# Editing a nanobody against a putative GCN5-like N-acetyltransferase

The surface this nanobody covered was a stretch of helix with neighbouring loops and strands, where aromatic and aliphatic side chains lay among charged ones. It belonged to a putative GCN5-like N-acetyltransferase from Peptoclostridium, shown here as a sequence that may be a single domain. Every structure and every effect of an edit was inferred by computer prediction, and none was measured.

Target: MLSKGEKTLIRRMEREDVDAMVTWPPYEDPLLKDYSFPQFTHGERDVWYGIKNSGLKKCFTVLTISGEVIGYISLRNVNIFSKKAEMGIVFSPKYVDAGYGRDAIKAFLDYYFNGMKYKKLVLRVAAFNRRAYRCYLACGFKYVDKSYMKVNIKKSDIPKDEEFKREKVFIKRGDKIKALFYRMEIST

Starting nanobody: QVKLQQSGGGLVQPGGSLRLSCAASESISSNDYFGWYRQAPGNQRELVATISVLGRTNYADSVKGRFTISRDNAKNTVYLQMNNLEPGDTAVYYCNLYKETHFDNIKAYWGQGTQVTVSS

This is the structural model for those sequences.
């Protein structure tokens, strides 16, 4: 165990954790479908695990206090000299909107800054993922900038939301749909 | 959506050679992994070879020393050179690509498959 929150535990990811993650239900919201963990075969799970943990990349498993695997946190673009990394995070849809995400992120930040002695953590979040954006703000992340990225979202799945239109959360470039992403950071 | 277009394959006698190709419709990045799988009738799809970032390769024991995976990043293409083919190598061969997404996930994309038949 590397860190403990009020209702989550954080440890280094083990290969068997991937077997648990493939049992997670998919996200039902079409905008969030790409957060769903793929239905990998055992061989594909080995490849996924190897990719996520190659070189300086590291993954950490998020568990409930009872030991259920409910999410993971990944570090990429790791710079051992400037003590900076980029965070990715994925949760089972069963554990969204119940405070597990905020609890796990705060527990991980304690380990990242105080255990690993790193200085800056960066992430990107889709503007349409309002829940995640609010969660990162509540954890102390600050907005830095924005950019558009290609997404696999059907035009018919884009909600008719006045804020999304006003903020241009989705744009069309030819046959491609791009979505607005925020870059956020937190420092010691 | 990435599309994988396979080519090569066919009928060959035991001891013969074939080269399979798999071209991606989009640029591949240094973080992308390619694999070759095969499926014989009545069997499950099995891993044959992978090639990772920087060209690191891995092979199933059954093909080590006979098969070689390689990639040409400029052409967005991965190859499988198959030498000393045996009747047990008869299968439909599939290439695939693992790409990281903007949502910190990995998607697998599959080619259409190509038949390799080794018979005397």
């Amino acid at each position: 165990m590397l860190s403990k929150g009020e209702k989550t535990l954080i440890r280094r990811m083990e290969r068997e954790d991937v077997d648990a993650m493939v049992t997670w239900p998919p996200y039902e919201d079409p905008l969030l479908k790409d957060y769903s963990f793929p239905q990998f075969t055992h061989g594909e799970r080995d490849v996924w695990y190897g990719i996520k943990n190659s070189g300086l990349k590291k993954c950490f498993t998020v568990l409930t206090i009872s030991g259920e695997v409910i999410g993971y946190i990944s570090l990429r673009n790791v710079n051992i000299f400037s003590k900076k990394a980029e965070m990715g995070i994925v949760f089972s849809p069963k554990y969204v909107d119940a405070g597990y995400g905020r609890d796990a992120i705060k527990a991980f930040l304690d380990y990242y800054f105080n255990g690993m002695k790193y200085k800056k953590l960066v992430l990107r979040v889709a503007a349409f993922n309002r829940r995640a954006y609010r969660c990162y703000l509540a954890c102390g992340f600050k907005y830095v900038d924005k950019s558009y990225m290609k997404v696999n979202i059907k035009k018919s799945d884009i909600p008719k939301d006045e804020e999304f239109k006003r903020e241009k959360v989705f744009i069309k470039r030819g046959d491609k749909i791009k979505a607005l992403f925020y870059r956020m950071e937190i420092s010691t | 959506q990435v599309k994988l277009q396979q080519s090569g394959g066919g009928l060959v006698q035991p001891g013969g050679s074939l080269r399979l190709s798999c071209a991606a419709s989009e640029s591949i990045s240094s973080n992308d992994y390619f694999g070759w799988y095969r499926q014989a009738p009545g069997n499950q799809r099995e891993l044959v070879a992978t090639i990772s970032v920087l060209g690191r390769t891995n092979y199933a024991d059954s093909v080590k020393g006979r098969f070689t995976i390689s990639r040409d990043n400029a052409k967005n293409t991965v190859y499988l050179q198959m030498n000393n083919l045996e009747p047990g190598d008869t299968a439909v061969y599939y290439c695939n690509l693992y790409k990281e997404t903007h949502f910190d996930n990995i998607k697998a994309y599959w080619g259409q498959g190509t038949q390799v038949t080794v018979s005397s």

Residues are numbered sequentially along each chain, without an antibody numbering scheme. Edits always refer to the binder, and each mutant was made from, and compared with, the running best.

## 1. D104S

D104S, in CDR3, gave a predicted gain. The aspartate had formed salt bridges with target K52 and R76 and hydrogen-bonded to target S74. Serine gave these up, kept a backbone hydrogen bond to target Y72 and its contact with G88, and added hydrogen bonds involving K52 and the I89 backbone. A small, neutral residue apparently suited this spot better than a charged one. S104 was carried forward.

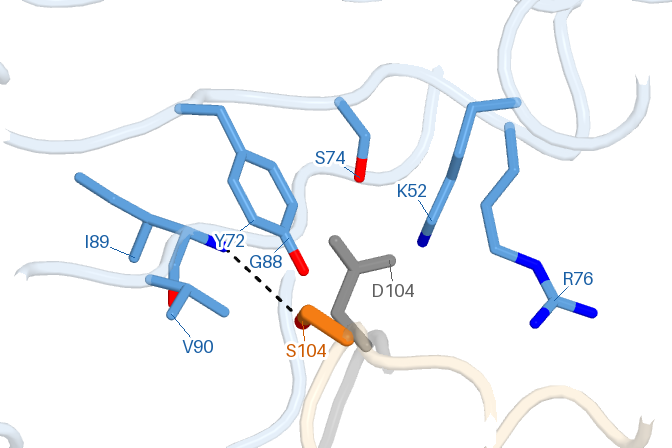
D104S beside target K52, Y72, R76 and I89, with the old side chain in gray, the new one in orange and target residues in blue. In every panel, a dashed line is a polar contact in that particular model; the text follows the consensus of the predictions, so the two can differ.

## 2. Y98I/A108V

Y98I/A108V, both in CDR3, brought a large predicted loss. Binder Y98 had rested against target E44, V47 and I51, while A108 only grazed target F40 and E44. The mutant could not be placed reliably on the target. Either branched side chain may have fitted badly, and both were dropped.

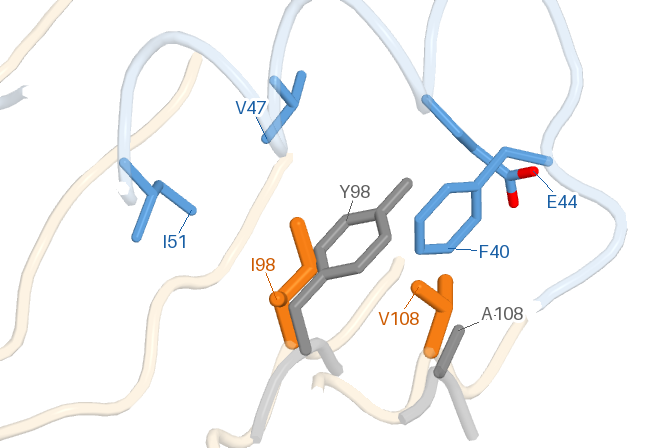
Y98I/A108V with target F40, E44, V47 and I51.

## 3. S104A/I106V/K107S

With S104A/I106V/K107S in CDR3, the prediction was essentially unchanged. Alanine kept the backbone hydrogen bonds to target K52 and Y72 but lost the bond to I89. Valine still met target W48 and I51, though no longer K52, and serine gave up the lysine's faint contacts with target D34 and N152. The trimming seemed tolerable, but the running best stayed.

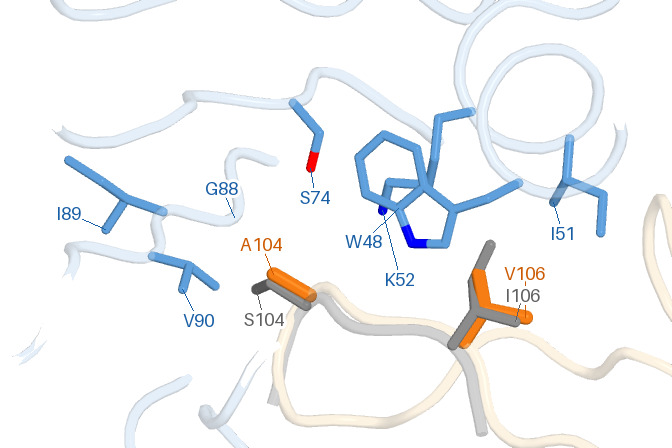
S104A/I106V with target W48, I51, K52 and I89.

## 4. E100S

A large predicted loss followed E100S. In the running best, this CDR3 glutamate formed salt bridges with target K57 and R76, and with serine no dependable binding arrangement emerged. The short, neutral side chain presumably could not replace an acid reaching into this basic patch. E100 stayed.

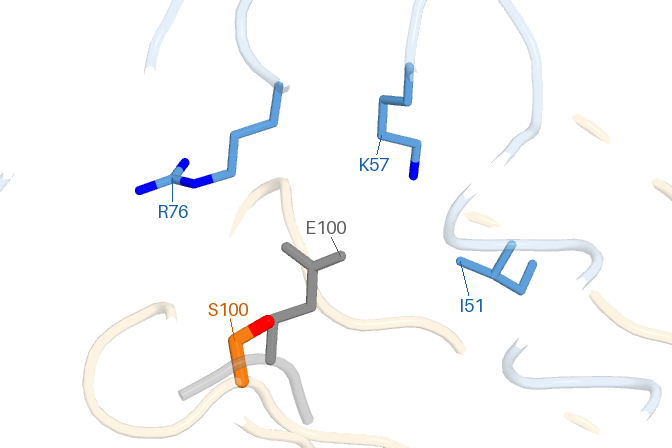
E100S with target I51, K57 and R76.

## 5. S104R/I106P/K107L

S104R/I106P/K107L produced a large predicted loss and was discarded. The complex was too uncertain to read new contacts from. Arginine may have crowded the site where serine sat against target G88, or proline may have distorted the loop where isoleucine met target W48, I51 and K52. No single edit could be blamed.

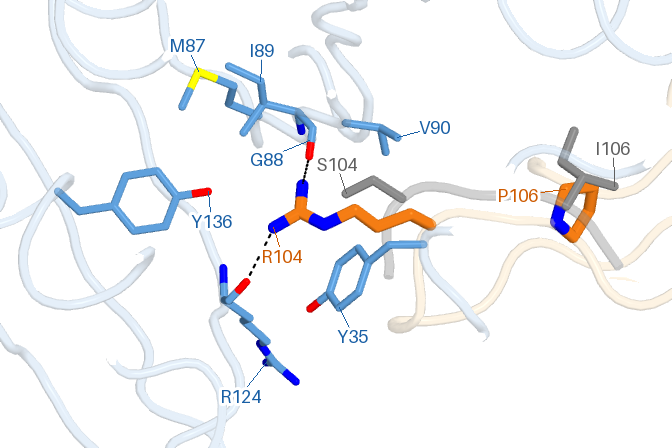
S104R/I106P with target Y35, G88, I89 and R124.

## 6. I106A

On its own, I106A gave a predicted loss. Isoleucine had nestled against target W48, I51 and K52, whereas alanine only brushed target P38, F40 and W48. Binder S104 also lost its bond to target I89. Since valine had been tolerated in mutant 3, this patch seemed to need more hydrophobic bulk than a methyl group. I106 was retained.

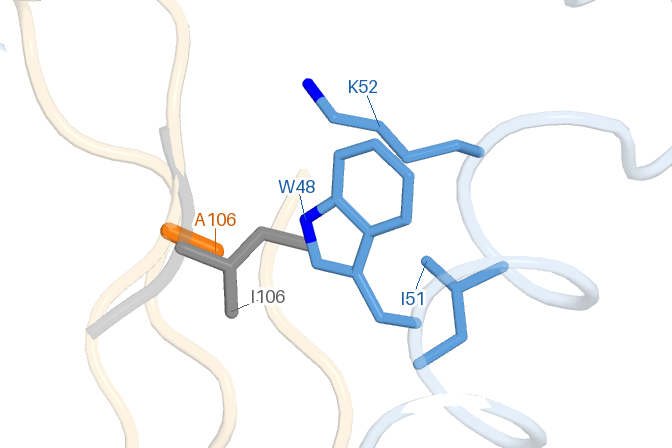
I106A with target W48, I51 and K52.

## 7. Y33T

In CDR1, Y33T yielded a predicted gain. Threonine touched target I51 just as tyrosine had, and elsewhere a salt bridge between binder E26 and target K150 disappeared. These contacts did not explain the improvement. T33 joined the running best.

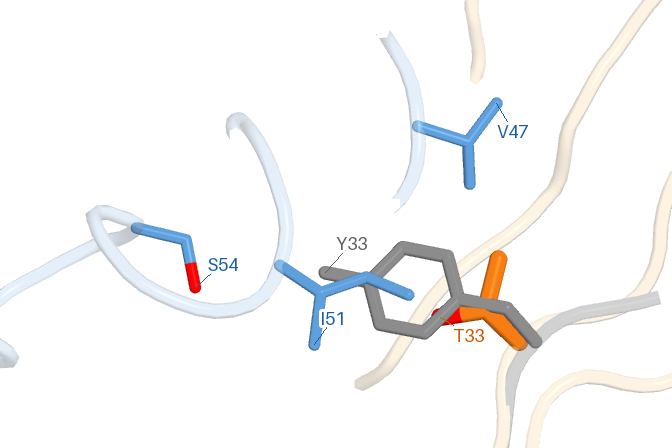
Y33T with target V47, I51 and S54.

## 8. H102P/S104G/N105T

H102P/S104G/N105T, at the centre of CDR3, made another predicted gain. Proline took over the histidine's contacts with target M149 and F181. Glycine retained only the backbone hydrogen bond to target K52. Asparagine had bonded to the backbone of target D34, Y35 and S36; threonine kept the D34 bond and lay against Y35. Binder E100 lost its bridge to target K57 but held R76.

Proline restricts a backbone and glycine frees it, so the loop may have settled into a more favorable shape. The credit belonged to the group, and all were carried forward.

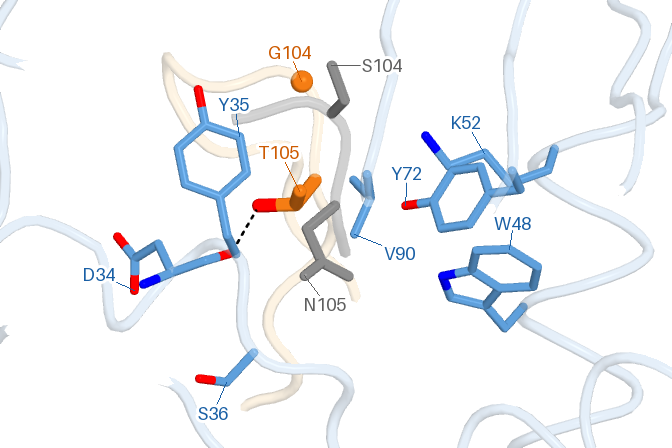
N105T/S104G with target D34, Y35, S36 and K52.

## 9. N58K

N58K left the prediction about level. Neither asparagine nor lysine at this CDR2 position made lasting contact with the target, which probably explains why the added charge mattered little. The running best did not change.

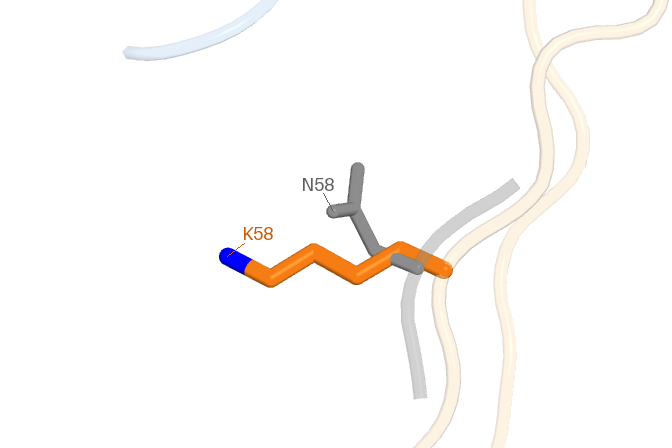
N58K, with no target residue near enough to be drawn.

## 10. T101K

The result of T101K was a predicted loss. This CDR3 threonine had leaned on target D34, while lysine merely skimmed target R76. Binder E100 switched its salt bridge from target R76 to K52, and binder F103 lost touch with target F128 and V151. A long, positive side chain near an arginine may have unsettled the loop. T101 stayed.

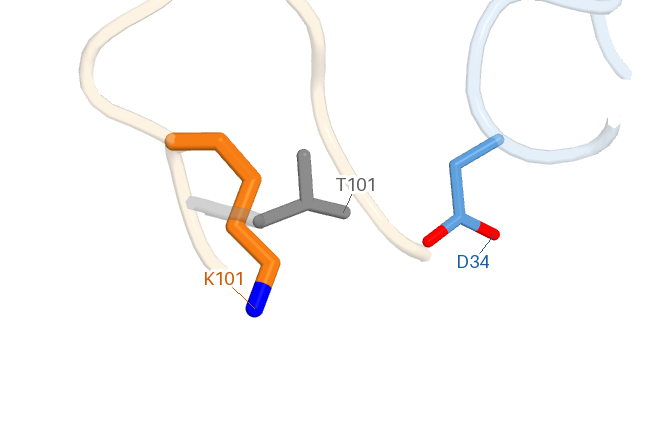
T101K with target D34.

## 11. F103L

F103L came out roughly even in the prediction. The CDR3 phenylalanine had contacted target D34, Y35, F128, V151 and F181, whereas leucine met R124 and F181. Binder E100 again moved from target R76 to K52, and binder Y98 gained contacts with target E44 and W48, perhaps compensating. The ring looked less essential than its contacts implied, though F103 remained.

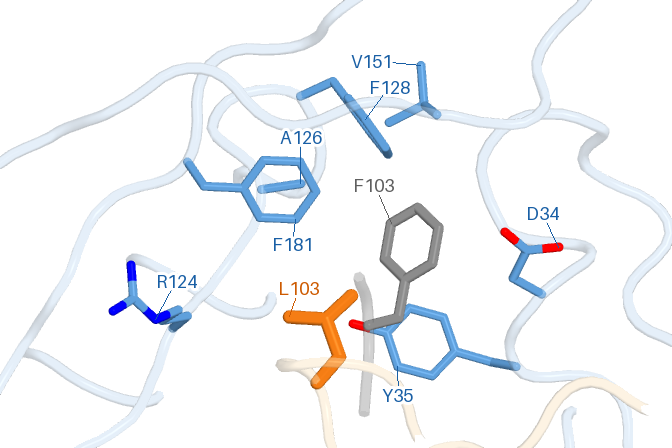
F103L with target Y35, R124, F128 and F181.

## 12. Y98A/E100R/I106L

Y98A/E100R/I106L led to a large predicted loss. Alanine scarcely reached target I51, where tyrosine had covered F40, V47 and I51. Arginine replaced the salt bridge to target R76 with a positive charge close to both K57 and R76. Leucine preserved the isoleucine's contacts. Repulsion and lost hydrophobic contact were both plausible causes, and none of these edits was kept.

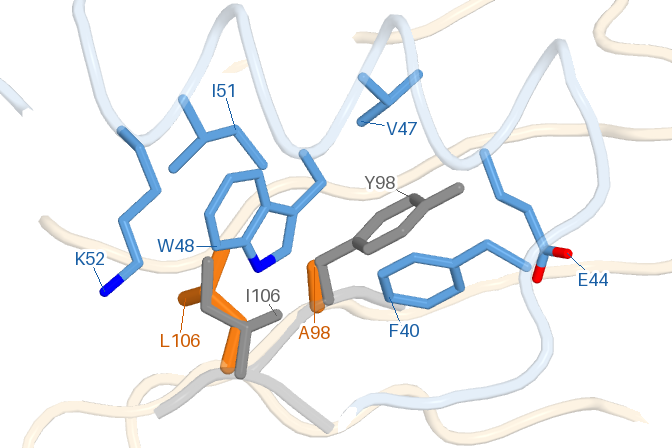
I106L/Y98A with target F40, V47, W48 and I51.

## 13. N58K/Y98L

For N58K/Y98L, the outcome was a predicted gain. Binder K58 again stayed clear of the target. Leucine held target V47 and I51 but released F40. Binder framework residue Y37 now touched target G43 and hydrogen-bonded to the E44 backbone, while binder N96 bonded to E44.

Because N58K alone had changed little, Y98L was the likely source, perhaps letting the helix sit closer while keeping its hydrophobic face covered. Both edits were carried forward.

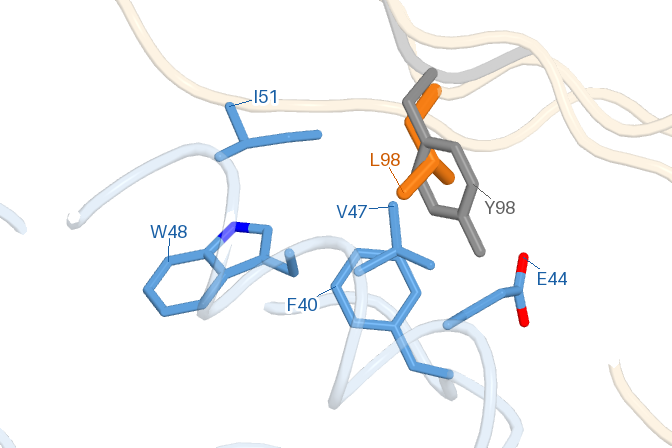
Y98L with target F40, E44, V47 and I51.

## 14. A108L

A108L caused a large predicted loss. Leucine touched target F40 as alanine had, but binder Y37 lost its hydrogen bond to the target E44 backbone. The extra bulk may have wedged the surfaces apart, a reading that also fitted the valine in mutant 2. A108 was retained.

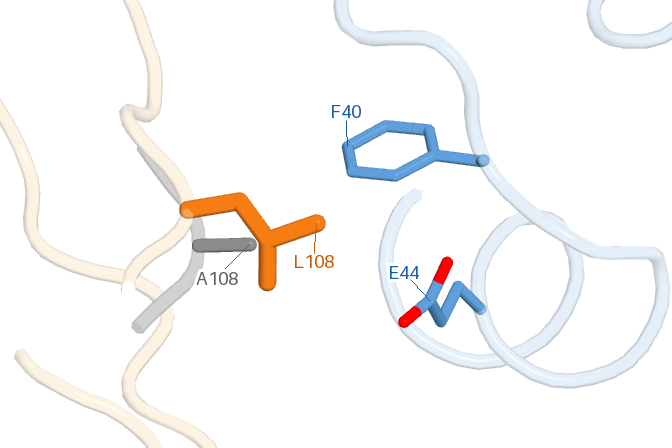
A108L with target F40 and E44.

## 15. T105D

T105D registered a large predicted loss. Threonine had bonded to the target D34 backbone and rested on Y35, but aspartate found no stable partner. Binder T101 and F103 also left target D34, and the bridge from binder E100 to target R76 broke. A negative charge beside D34 probably repelled the loop, where neutral asparagine and threonine had both fitted. T105 stayed.

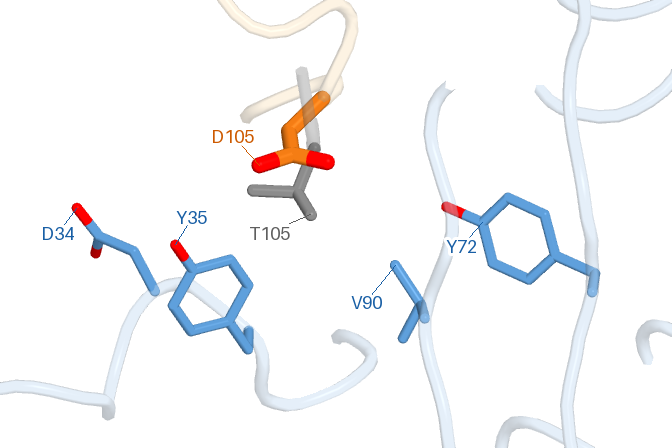
T105D with target D34, Y35, Y72 and V90.

## 16. L98M/F103N

L98M/F103N made no appreciable predicted difference. Methionine added target F40 and E44 to the leucine's contacts, while asparagine traded the phenylalanine's broad contacts for a hydrogen bond and contact with target Y35. Binder Y37 and N96 lost their bonds to target E44, which instead formed a salt bridge with binder R45. These shifts may have balanced out, and the running best stood.

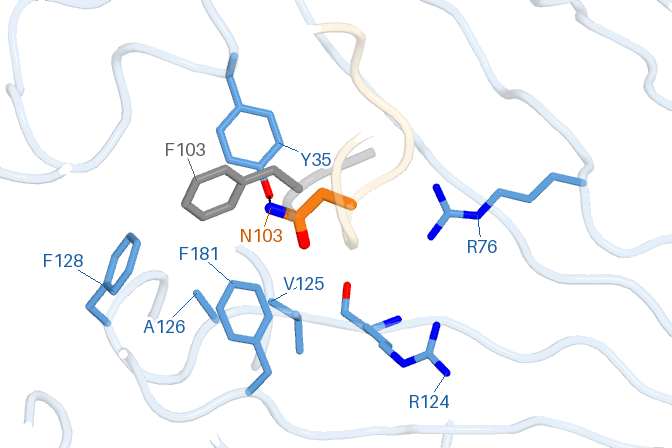
F103N with target Y35, R124, F128 and F181.

## What the predictions favored

The overall best was mutant 13, carrying Y33T/N58K/Y98L/H102P/D104G/N105T. It showed a large predicted gain over the start, with a confidently modelled interface.

Final nanobody: QVKLQQSGGGLVQPGGSLRLSCAASESISSNDTFGWYRQAPGNQRELVATISVLGRTKYADSVKGRFTISRDNAKNTVYLQMNNLEPGDTAVYYCNLLKETPFGTIKAYWGQGTQVTVSS

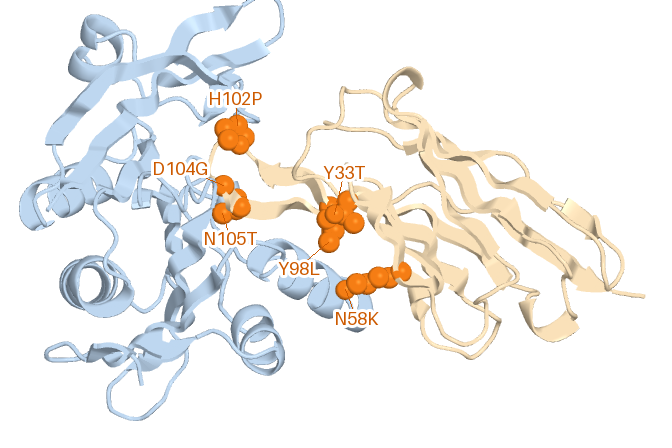
The final complex, with the target in pale blue, the binder in pale orange and side chains that differ from the start as orange spheres.

CDR3 carried most of the interface, helped by binder framework residues Y37 and W110 at target E44. Against the helix bearing target V47, W48 and I51, the predictions favored medium-sized hydrophobic side chains at binder 98 and 106, with threonine preferred to tyrosine at 33. They favored glutamate at binder 100 facing target R76, a small neutral residue at 104, and neutral threonines at 101 and 105 beside target D34. Binder P102 and F103 covered target F181 and its neighbours, although 103 tolerated substitution, as did the noncontacting position 58.

The predictions argued against removing the acid at binder 100, placing lysine at 101 or aspartate at 104 or 105, shrinking 106 to alanine, and enlarging the alanine at 108 beside target F40.